# Fitting a nanobody to a thioredoxin-like protein from Deferribacterales

A phenylalanine ends the target chain, and in the starting model its ring nestles among the nanobody's hydrophobic side chains. The target is a thioredoxin-like fold domain-containing protein from Deferribacterales, possibly a single domain of it.

Target sequence: MVHIEVFYNGNVDRETPDIVENIKYKFGKNVNVKLYDTNETAIPEKYGIINPPVVVIDGKKVIKLSGKDSLEEIVTKAIF

Starting nanobody: EVQLVESGGGVVQPGRSLRLSCAASGFTLSNHEMHWVRQAPGKGLEWIGNIEDDGSLLYNPSLKSLVTISRDDSTNTLYLQMNSLRAEDTAIYYCARLDFKRGEGVTIYWGKGTLVTVSS

Predicted complex (target, then binder):
């Protein structure tokens, strides 16, 4: 099982929650996804200073979602 | 019975291109999500990319510029085109069928693998 944390800015980002729901639906039991609005939950300092949206894989690998990156690509890669 | 048989591996020089084939039997390729995965000697599995039943393509971002996935429905065959090969591309290459079931997760049907060695 892959543990995924997604941090997004809920004031301006209306897409990330829907993308996360699609990931949960497709990958089912293979992933555990937690979604955090940075207006309510700060990104932990151990992940560095990174502008949302940010994906963290298994509490270690921190990936900035910017432009052309796809959450599905990141999750699919992580399953293997 | 689901069977996947890869072919086209072998020894190639750095900088060259190679196309791998995956012959599928026991199911219709275009009805399933098909993946390419590789394993370098002494390393874990590395996902290369996939083609969905509707033809949509998705790639590992670190490999995206070097690989192309396609399929031929008339021969029920999946392809992996690899360009500008490097020594680090030496690996056993597998095709795989991933079945996603609601509430159950993923089931993976693996091929036998084909060895690609990039060496001068």
């Amino acid at each position: 099982m892959v543990h995924i944390e997604v941090f997004y800015n809920g004031n301006v980002d209306r897409e990330t929650p829907d993308i996360v729901e699609n990931i949960k639906y497709k990958f089912g039991k293979n992933v555990n996804v937690k979604l955090y609005d940075t207006n309510e939950t700060a990104i932990p300092e151990k992940y560095g200073i990174i502008n949302p949206p940010v994906v963290v894989i298994d509490g270690k690998k921190v990936i900035k979602l910017s432009g052309k990156d796809s959450l599905e690509e990141i999750v699919t890669k992580a399953i293997f | 019975e689901v069977q996947l048989v890869e072919s086209g591996g072998g020894v190639v020089q750095p900088g060259r291109s190679l196309r791998l084939s995956c012959a599928a039997s026991g199911f219709t390729l275009s009805n399933h999500e098909m993946h390419w995965v590789r394993q370098a000697p002494g390393k874990g599995l590395e996902w290369i990319g996939n083609i969905e039943d509707d033809g949509s393509l998705l790639y590992n971002p670190s490999l995206k510029s070097l690989v192309t996935i396609s399929r031929d429905d008339s021969t029920n065959t999946l392809y992996l085109q690899m360009n500008s090969l490097r020594a680090e591309d030496t690996a056993i290459y597998y095709c795989a069928r991933l079945d996603f079931k609601r509430g159950e997760g993923v089931t993976i049907y693996w091929g036998k693998g084909t060895l690609v060695t990039v060496s001068s």

Every structure here is predicted, and every effect on binding is computed from those structures rather than measured. Residues are numbered sequentially along each chain, not by an antibody scheme.

That terminal residue, target Phe80, meets binder Val37, Leu45, Trp47, Leu98 and Trp110. Binder CDR2 lies against the acidic target helix carrying Glu72 and Glu73, while CDR3 follows the target from Tyr25 to Asn30. Each round makes substitutions in the parent, the best nanobody so far.

## Round 1

Gly105Leu, Val106Thr and Ile108Phe, all in CDR3, make the modelled interaction much weaker. In the parent, Val106 rests against target Asn30 and hydrogen-bonds to it through the backbone, while Gly105 and Ile108 only graze the target. The variant cannot be placed reliably. Added bulk or lost glycine flexibility may be responsible.

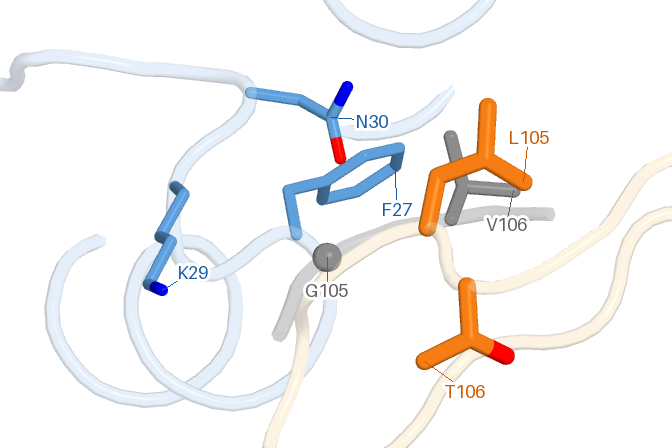
Gly105Leu and Val106Thr are overlaid on the parent's pose, with old side chains gray, new ones orange, and target Phe27, Lys29 and Asn30 blue. Dashes in these pictures mark polar contacts in a single prediction; the discussion ignores those that don't recur across predictions.

## Round 2

With Leu29Ile in CDR1 and Lys101Pro in CDR3, the modelled interaction gets stronger, and this variant becomes the parent. Neither position holds a steady target contact before or after, but binder Ile108 now settles against target Phe80. Proline may restrain CDR3 helpfully, although the two substitutions cannot be separated.

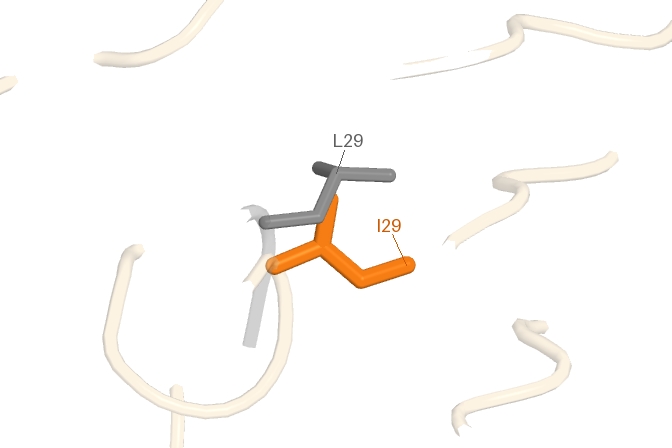
Leu29Ile is shown, with no target residue near enough to draw.

## Round 3

Leu58Asp in CDR2 joins Arg102Leu and Ile108Glu in CDR3, and the modelled interaction weakens sharply. Leu58 had lain against target Asp69, Glu72 and Glu73, Ile108 against target Phe80, and Arg102 had brushed target Tyr25. No dependable binding arrangement emerges. Carboxylates facing an acidic helix and a nonpolar ring are both plausible liabilities.

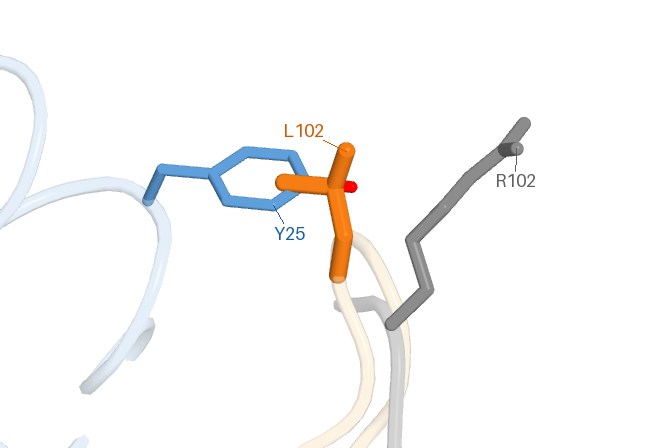
Arg102Leu is overlaid on the parent's pose beside target Tyr25.

## Round 4

The CDR1 reversion Ile29Leu, with Phe100Tyr and Glu104Lys in CDR3, gives a weaker modelled interaction. Binder position 29 still has no steady contact, and Tyr100 keeps phenylalanine's contacts with target Lys26 and Phe27. Lys104 loses glutamate's light touch on target Lys29, perhaps through repulsion, but the contacts identify no clear cause.

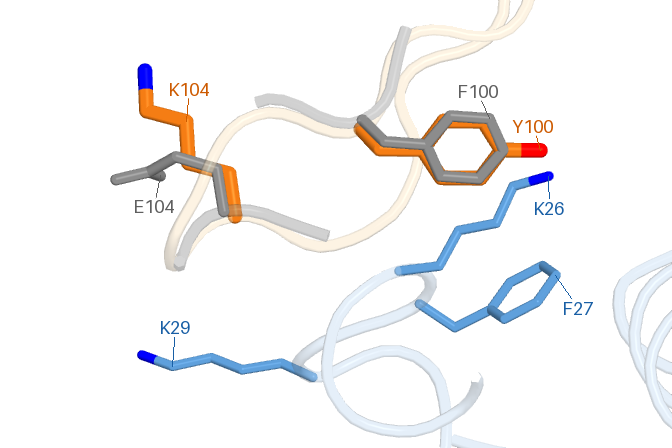
Phe100Tyr and Glu104Lys appear with target Lys26, Phe27 and Lys29.

## Round 5

Glu33Arg in CDR1 and Glu104Gln in CDR3 leave the modelled interaction far weaker. The parent's Glu33 forms a salt bridge with target Lys26 despite sitting near target Glu72, whereas Glu104 only skims target Lys29. The variant's placement is uncertain, but reversing the charge that pairs with the lysine seems the likelier problem.

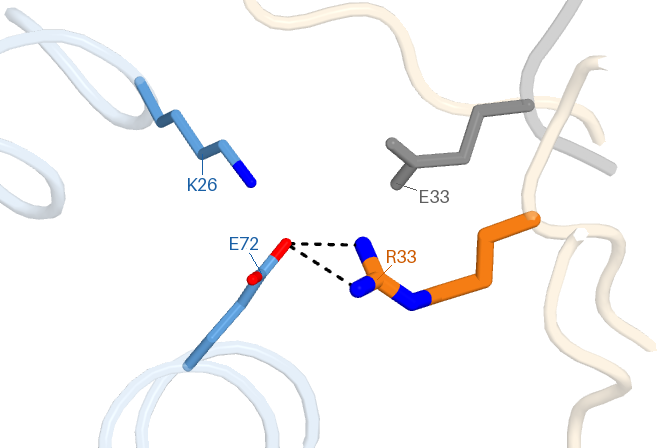
Glu33Arg is drawn with target Lys26 and Glu72.

## Round 6

Glu33Trp in CDR1 comes with Arg102Phe and Gly103Asp in CDR3. The modelled interaction gets much weaker, with no trustworthy geometry to inspect. Tryptophan cannot replace the salt bridge to target Lys26. Arg102 and Gly103 had only fringe contacts, with target Tyr25 and Lys29 respectively, though replacing them could also distort the loop.

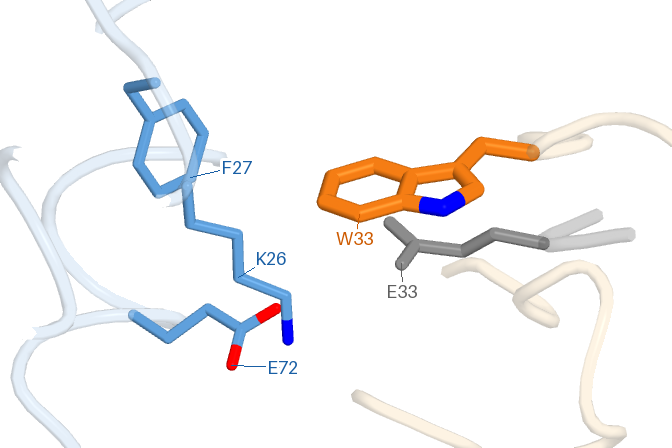
Glu33Trp appears with target Lys26, Phe27 and Glu72.

## Round 7

After Glu104Ile and Gly105Tyr in CDR3, the modelled interaction is essentially unchanged, and the parent stays. Ile104 remains peripheral, while Tyr105 leans on target Asn30, which glycine hardly reached. Binder Leu45 and Ile108 lose contact with target Phe80, so gain and loss may cancel.

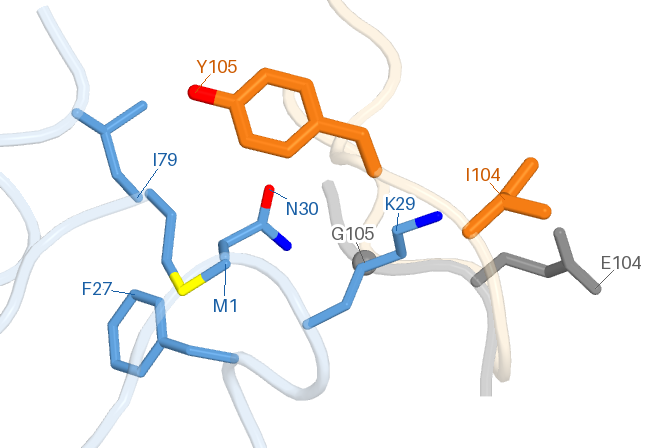
Gly105Tyr and Glu104Ile are shown with target residues including Phe27, Lys29 and Asn30.

## Round 8

Pairing Leu58Val in CDR2 with Glu104Val in CDR3 weakens the modelled interaction greatly. The shorter Val58 reaches target Glu73 but no longer Asp69 or Glu72. Salt bridges from binder Glu52 to target Lys26 and binder Lys64 to target Glu73 also disappear. Position 104 still grazes target Lys29, which suggests that leucine's lost reach matters more.

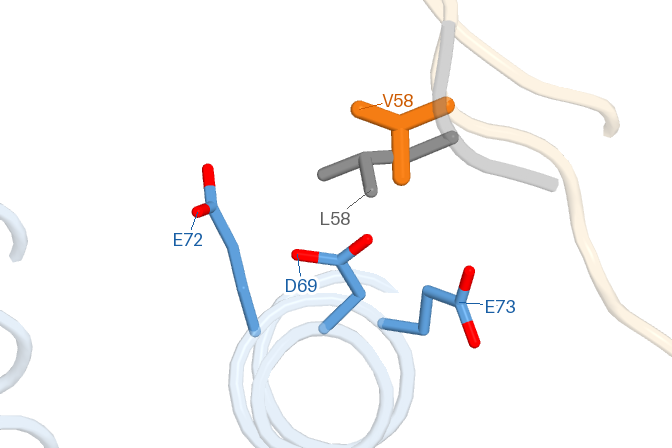
Leu58Val is drawn with target Asp69, Glu72 and Glu73.

## Round 9

The CDR3 substitutions Phe100Gln and Ile108Val produce a far weaker modelled interaction. Phe100 had covered target Lys26 and Phe27, and Ile108 had met target Phe80. The variant finds no convincing fit, possibly because both substitutions remove nonpolar surface from the loop.

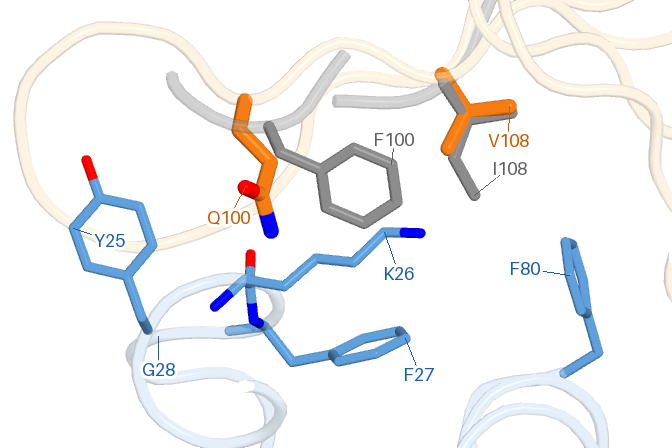
Phe100Gln and Ile108Val are overlaid on the parent's pose, with target residues including Lys26, Phe27 and Phe80.

## Round 10

His32Tyr in CDR1, Glu52Lys in CDR2 and Arg102Pro in CDR3 strengthen the modelled interaction, and all three are carried forward. Glu52 had paired with target Lys26 while sitting near the like-charged target Glu72. Lys52 reverses this, bridging to the glutamate and sitting near the lysine. Tyr32 and Pro102 make no steady contact, and binder Lys64 loses its bridge to target Glu73.

Since binder Glu33 already pairs with target Lys26, the swap may balance the local charges better, but its share of the gain is not isolated.

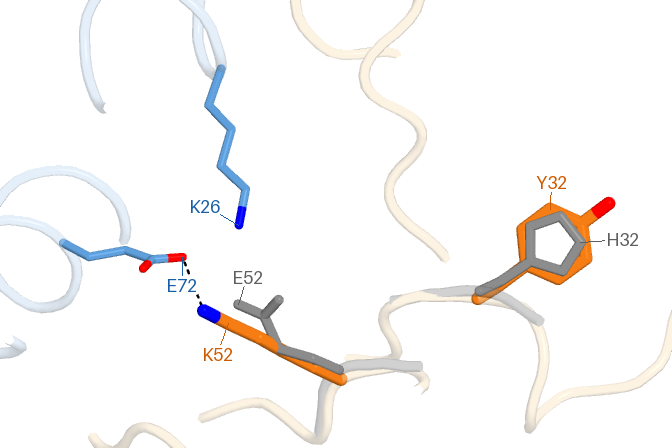
Glu52Lys and His32Tyr appear with target Lys26 and Glu72.

## Round 11

With Tyr59His in CDR2 and Phe100Gln in CDR3, the modelled interaction gets weaker. Gln100 keeps target Lys26 but loses Phe27. Binder Leu45 and Leu98 come away from target Phe80, and binder Val106 stops resting on target Asn30. New contacts, including a backbone hydrogen bond from His59 to target Glu73, apparently do not compensate.

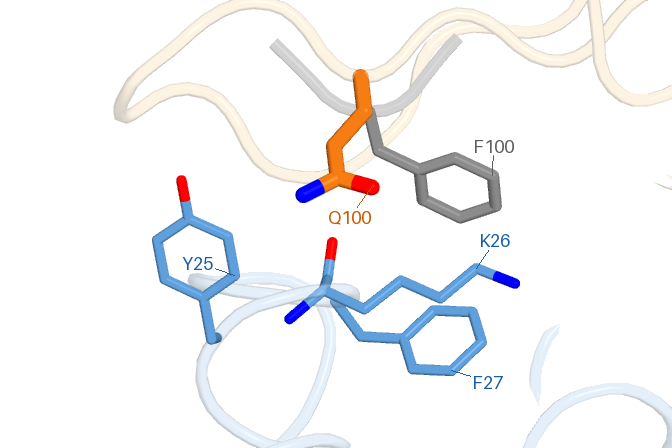
Phe100Gln is shown with target Tyr25, Lys26 and Phe27.

## Round 12

Glu33Asp in CDR1, plus Lys52Arg and Tyr59His in CDR2, yields a weaker modelled interaction. Asp33 retains the bridge to target Lys26, Arg52 pairs with target Asp69 as well as Glu72, and position 59 still grazes target Glu73.

The cost may lie elsewhere. Binder Phe100 shifts from target Lys26 toward Asn30 and Ile79, while binder Leu45 and Val106 lose their packing against target Phe80 and Asn30, respectively.

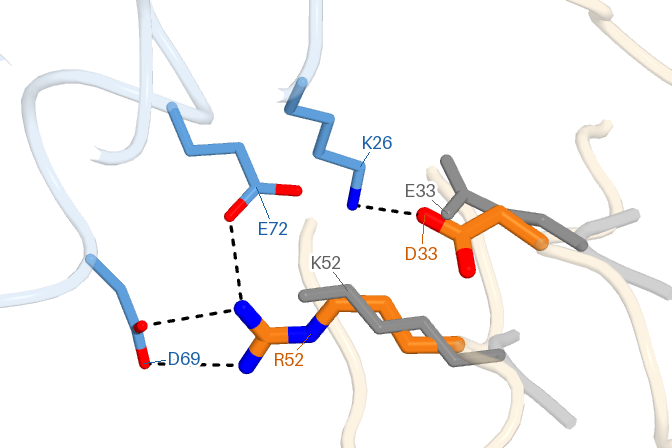
Lys52Arg and Glu33Asp are drawn with target Lys26, Asp69 and Glu72.

## Round 13

Asn31Ser in CDR1 and Leu57Asn in CDR2 make the modelled interaction stronger, giving a new parent. Neither position engages the target steadily, before or after. Target Glu73, however, gains a backbone hydrogen bond from binder Tyr59 and recovers its salt bridge with binder Lys64. An indirect adjustment around CDR2 is plausible, and either substitution could contribute.

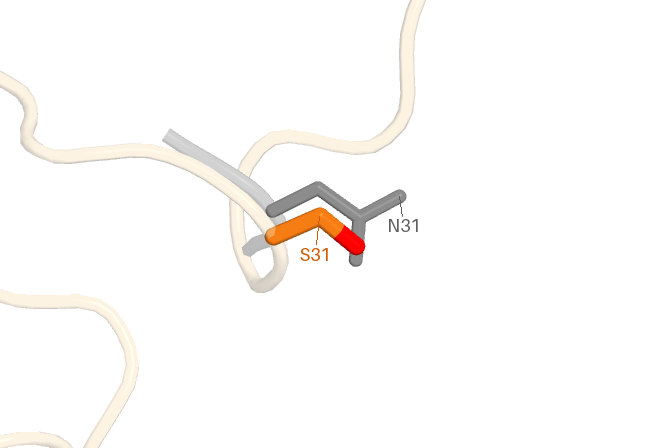
Asn31Ser appears without target residues, none being close enough to draw.

## Round 14

Combining Glu33Asn in CDR1 with Leu58Phe in CDR2 leaves the modelled interaction much weaker. Neutral Asn33 gives up the salt bridge to target Lys26, and Phe58 touches target Asp69 and Glu73 but misses Glu72. Target Glu73 loses its bonds to binder Tyr59 and Lys64, and binder Pro102 leaves target Tyr25, which it meets in the parent. Both lost charge and altered shape may count.

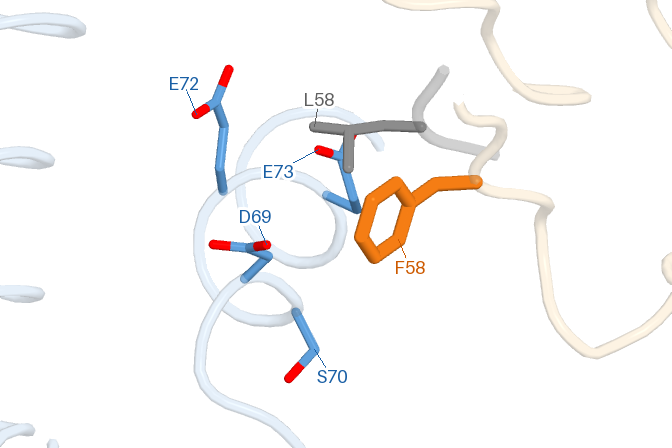
Leu58Phe is shown with target Asp69, Ser70, Glu72 and Glu73.

## Round 15

CDR2 takes Leu58Arg and Tyr59Gly, and the modelled interaction weakens. Gly59 preserves the backbone hydrogen bond to target Glu73. Arg58 touches that residue too, but loses target Asp69 and Glu72 and forms no salt bridge. Opposite charge alone seems a poor replacement for leucine's fit, though removing the tyrosine ring may also matter.

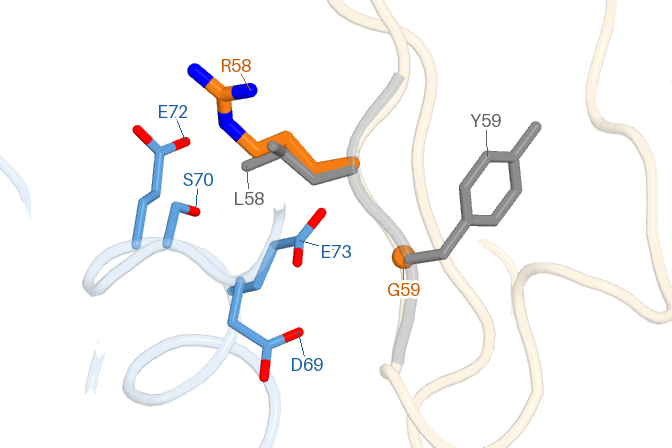
Leu58Arg and Tyr59Gly appear with target Asp69, Ser70, Glu72 and Glu73.

## Round 16

Pro102Ile, Glu104Ile and Val106Gln in CDR3 give a far weaker modelled interaction. Position 102 loses target Tyr25, and position 104 loses the parent's backbone-to-backbone hydrogen bond with target Lys29. Gln106 still touches target Asn30, but without valine's backbone hydrogen bond or its contact with target Phe27. At target Phe80, binder His35 comes into contact as Leu45 leaves. The whole loop appears less well seated.

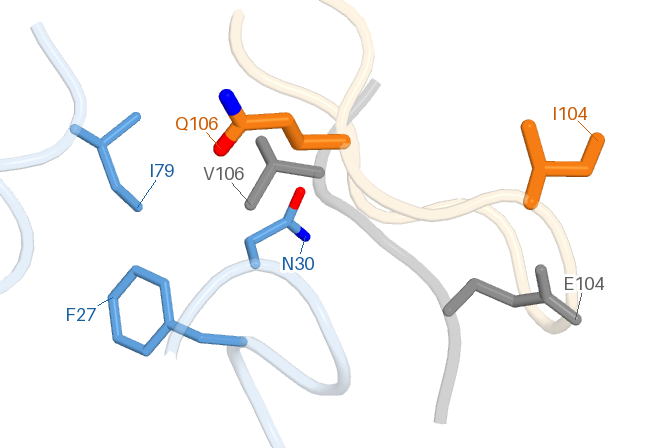
Val106Gln and Glu104Ile are drawn with target Phe27, Asn30 and Ile79.

## Round 17

Following Lys52Tyr in CDR2 and Pro102Arg in CDR3, the modelled interaction is weaker. Tyr52 lies against target Glu72 and hydrogen-bonds to it, but cannot form lysine's salt bridge. Arg102 maintains contact with target Tyr25. Target Glu73 gains binder Pro61 but loses its bonds to binder Tyr59 and Lys64, so poorer charge pairing along the helix is a reasonable reading.

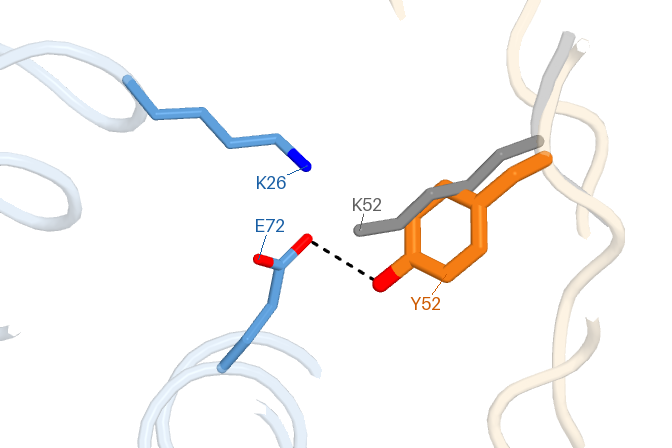
Lys52Tyr is shown with target Lys26 and Glu72.

## Round 18

Phe100Trp and Pro102Trp, both in CDR3, weaken the modelled interaction. Trp100 holds target Lys26 but loses Phe27, and Trp102 only brushes target Tyr25, where proline sat closely. Binder Leu45 also parts from target Phe80. The larger rings seem to match this surface less well.

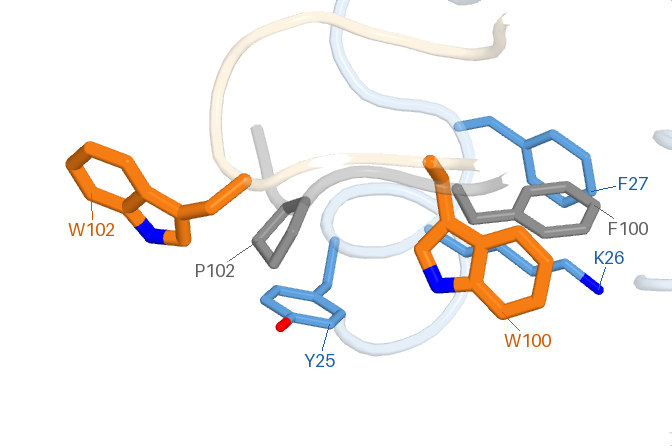
Phe100Trp and Pro102Trp appear with target Tyr25, Lys26 and Phe27.

## The resulting design

The best design is the parent from round 13, carrying Leu29Ile, Asn31Ser, His32Tyr, Glu52Lys, Leu57Asn, Lys101Pro and Arg102Pro. Its modelled interaction is far stronger than the starting nanobody's, and its interface is predicted with confidence.

Final nanobody: EVQLVESGGGVVQPGRSLRLSCAASGFTISSYEMHWVRQAPGKGLEWIGNIKDDGSNLYNPSLKSLVTISRDDSTNTLYLQMNSLRAEDTAIYYCARLDFPPGEGVTIYWGKGTLVTVSS

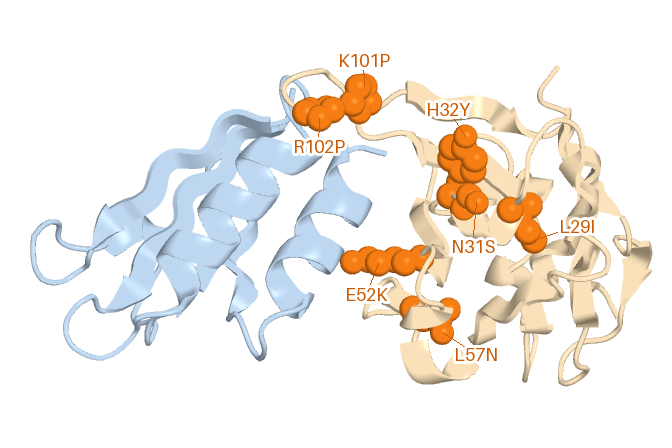
The whole final complex shows the target in pale blue, the binder in pale orange, and side chains that differ from the start as orange spheres.

## What this target wants from a binder

The predictions favor a hydrophobic cradle for target Phe80, built from binder Val37, Leu45, Trp47, Leu98, Ile108 and Trp110. Only position 108 was varied, so the case for the others rests on contacts.

Around target Lys26 and the acidic helix, they favor complementary charges: binder Glu33 for target Lys26, binder Lys52 for target Glu72, and binder Lys64 for target Glu73. Binder position 58 nevertheless appears to prefer leucine, as variants carrying aspartate, valine, phenylalanine or arginine all have weaker predicted interactions.

In CDR3, the models favor phenylalanine at 100 against target Lys26 and Phe27, a compact nonpolar valine at 106, and backbone hydrogen bonds to target Lys29 and Asn30. Prolines at binder positions 101 and 102 accompany gains, as do several substitutions outside the contact surface.

The predictions argue against removing the acid at binder position 33, putting charge beside target Phe80, or making binder Phe100 more polar or larger. Because every round combines substitutions, these preferences remain inferences.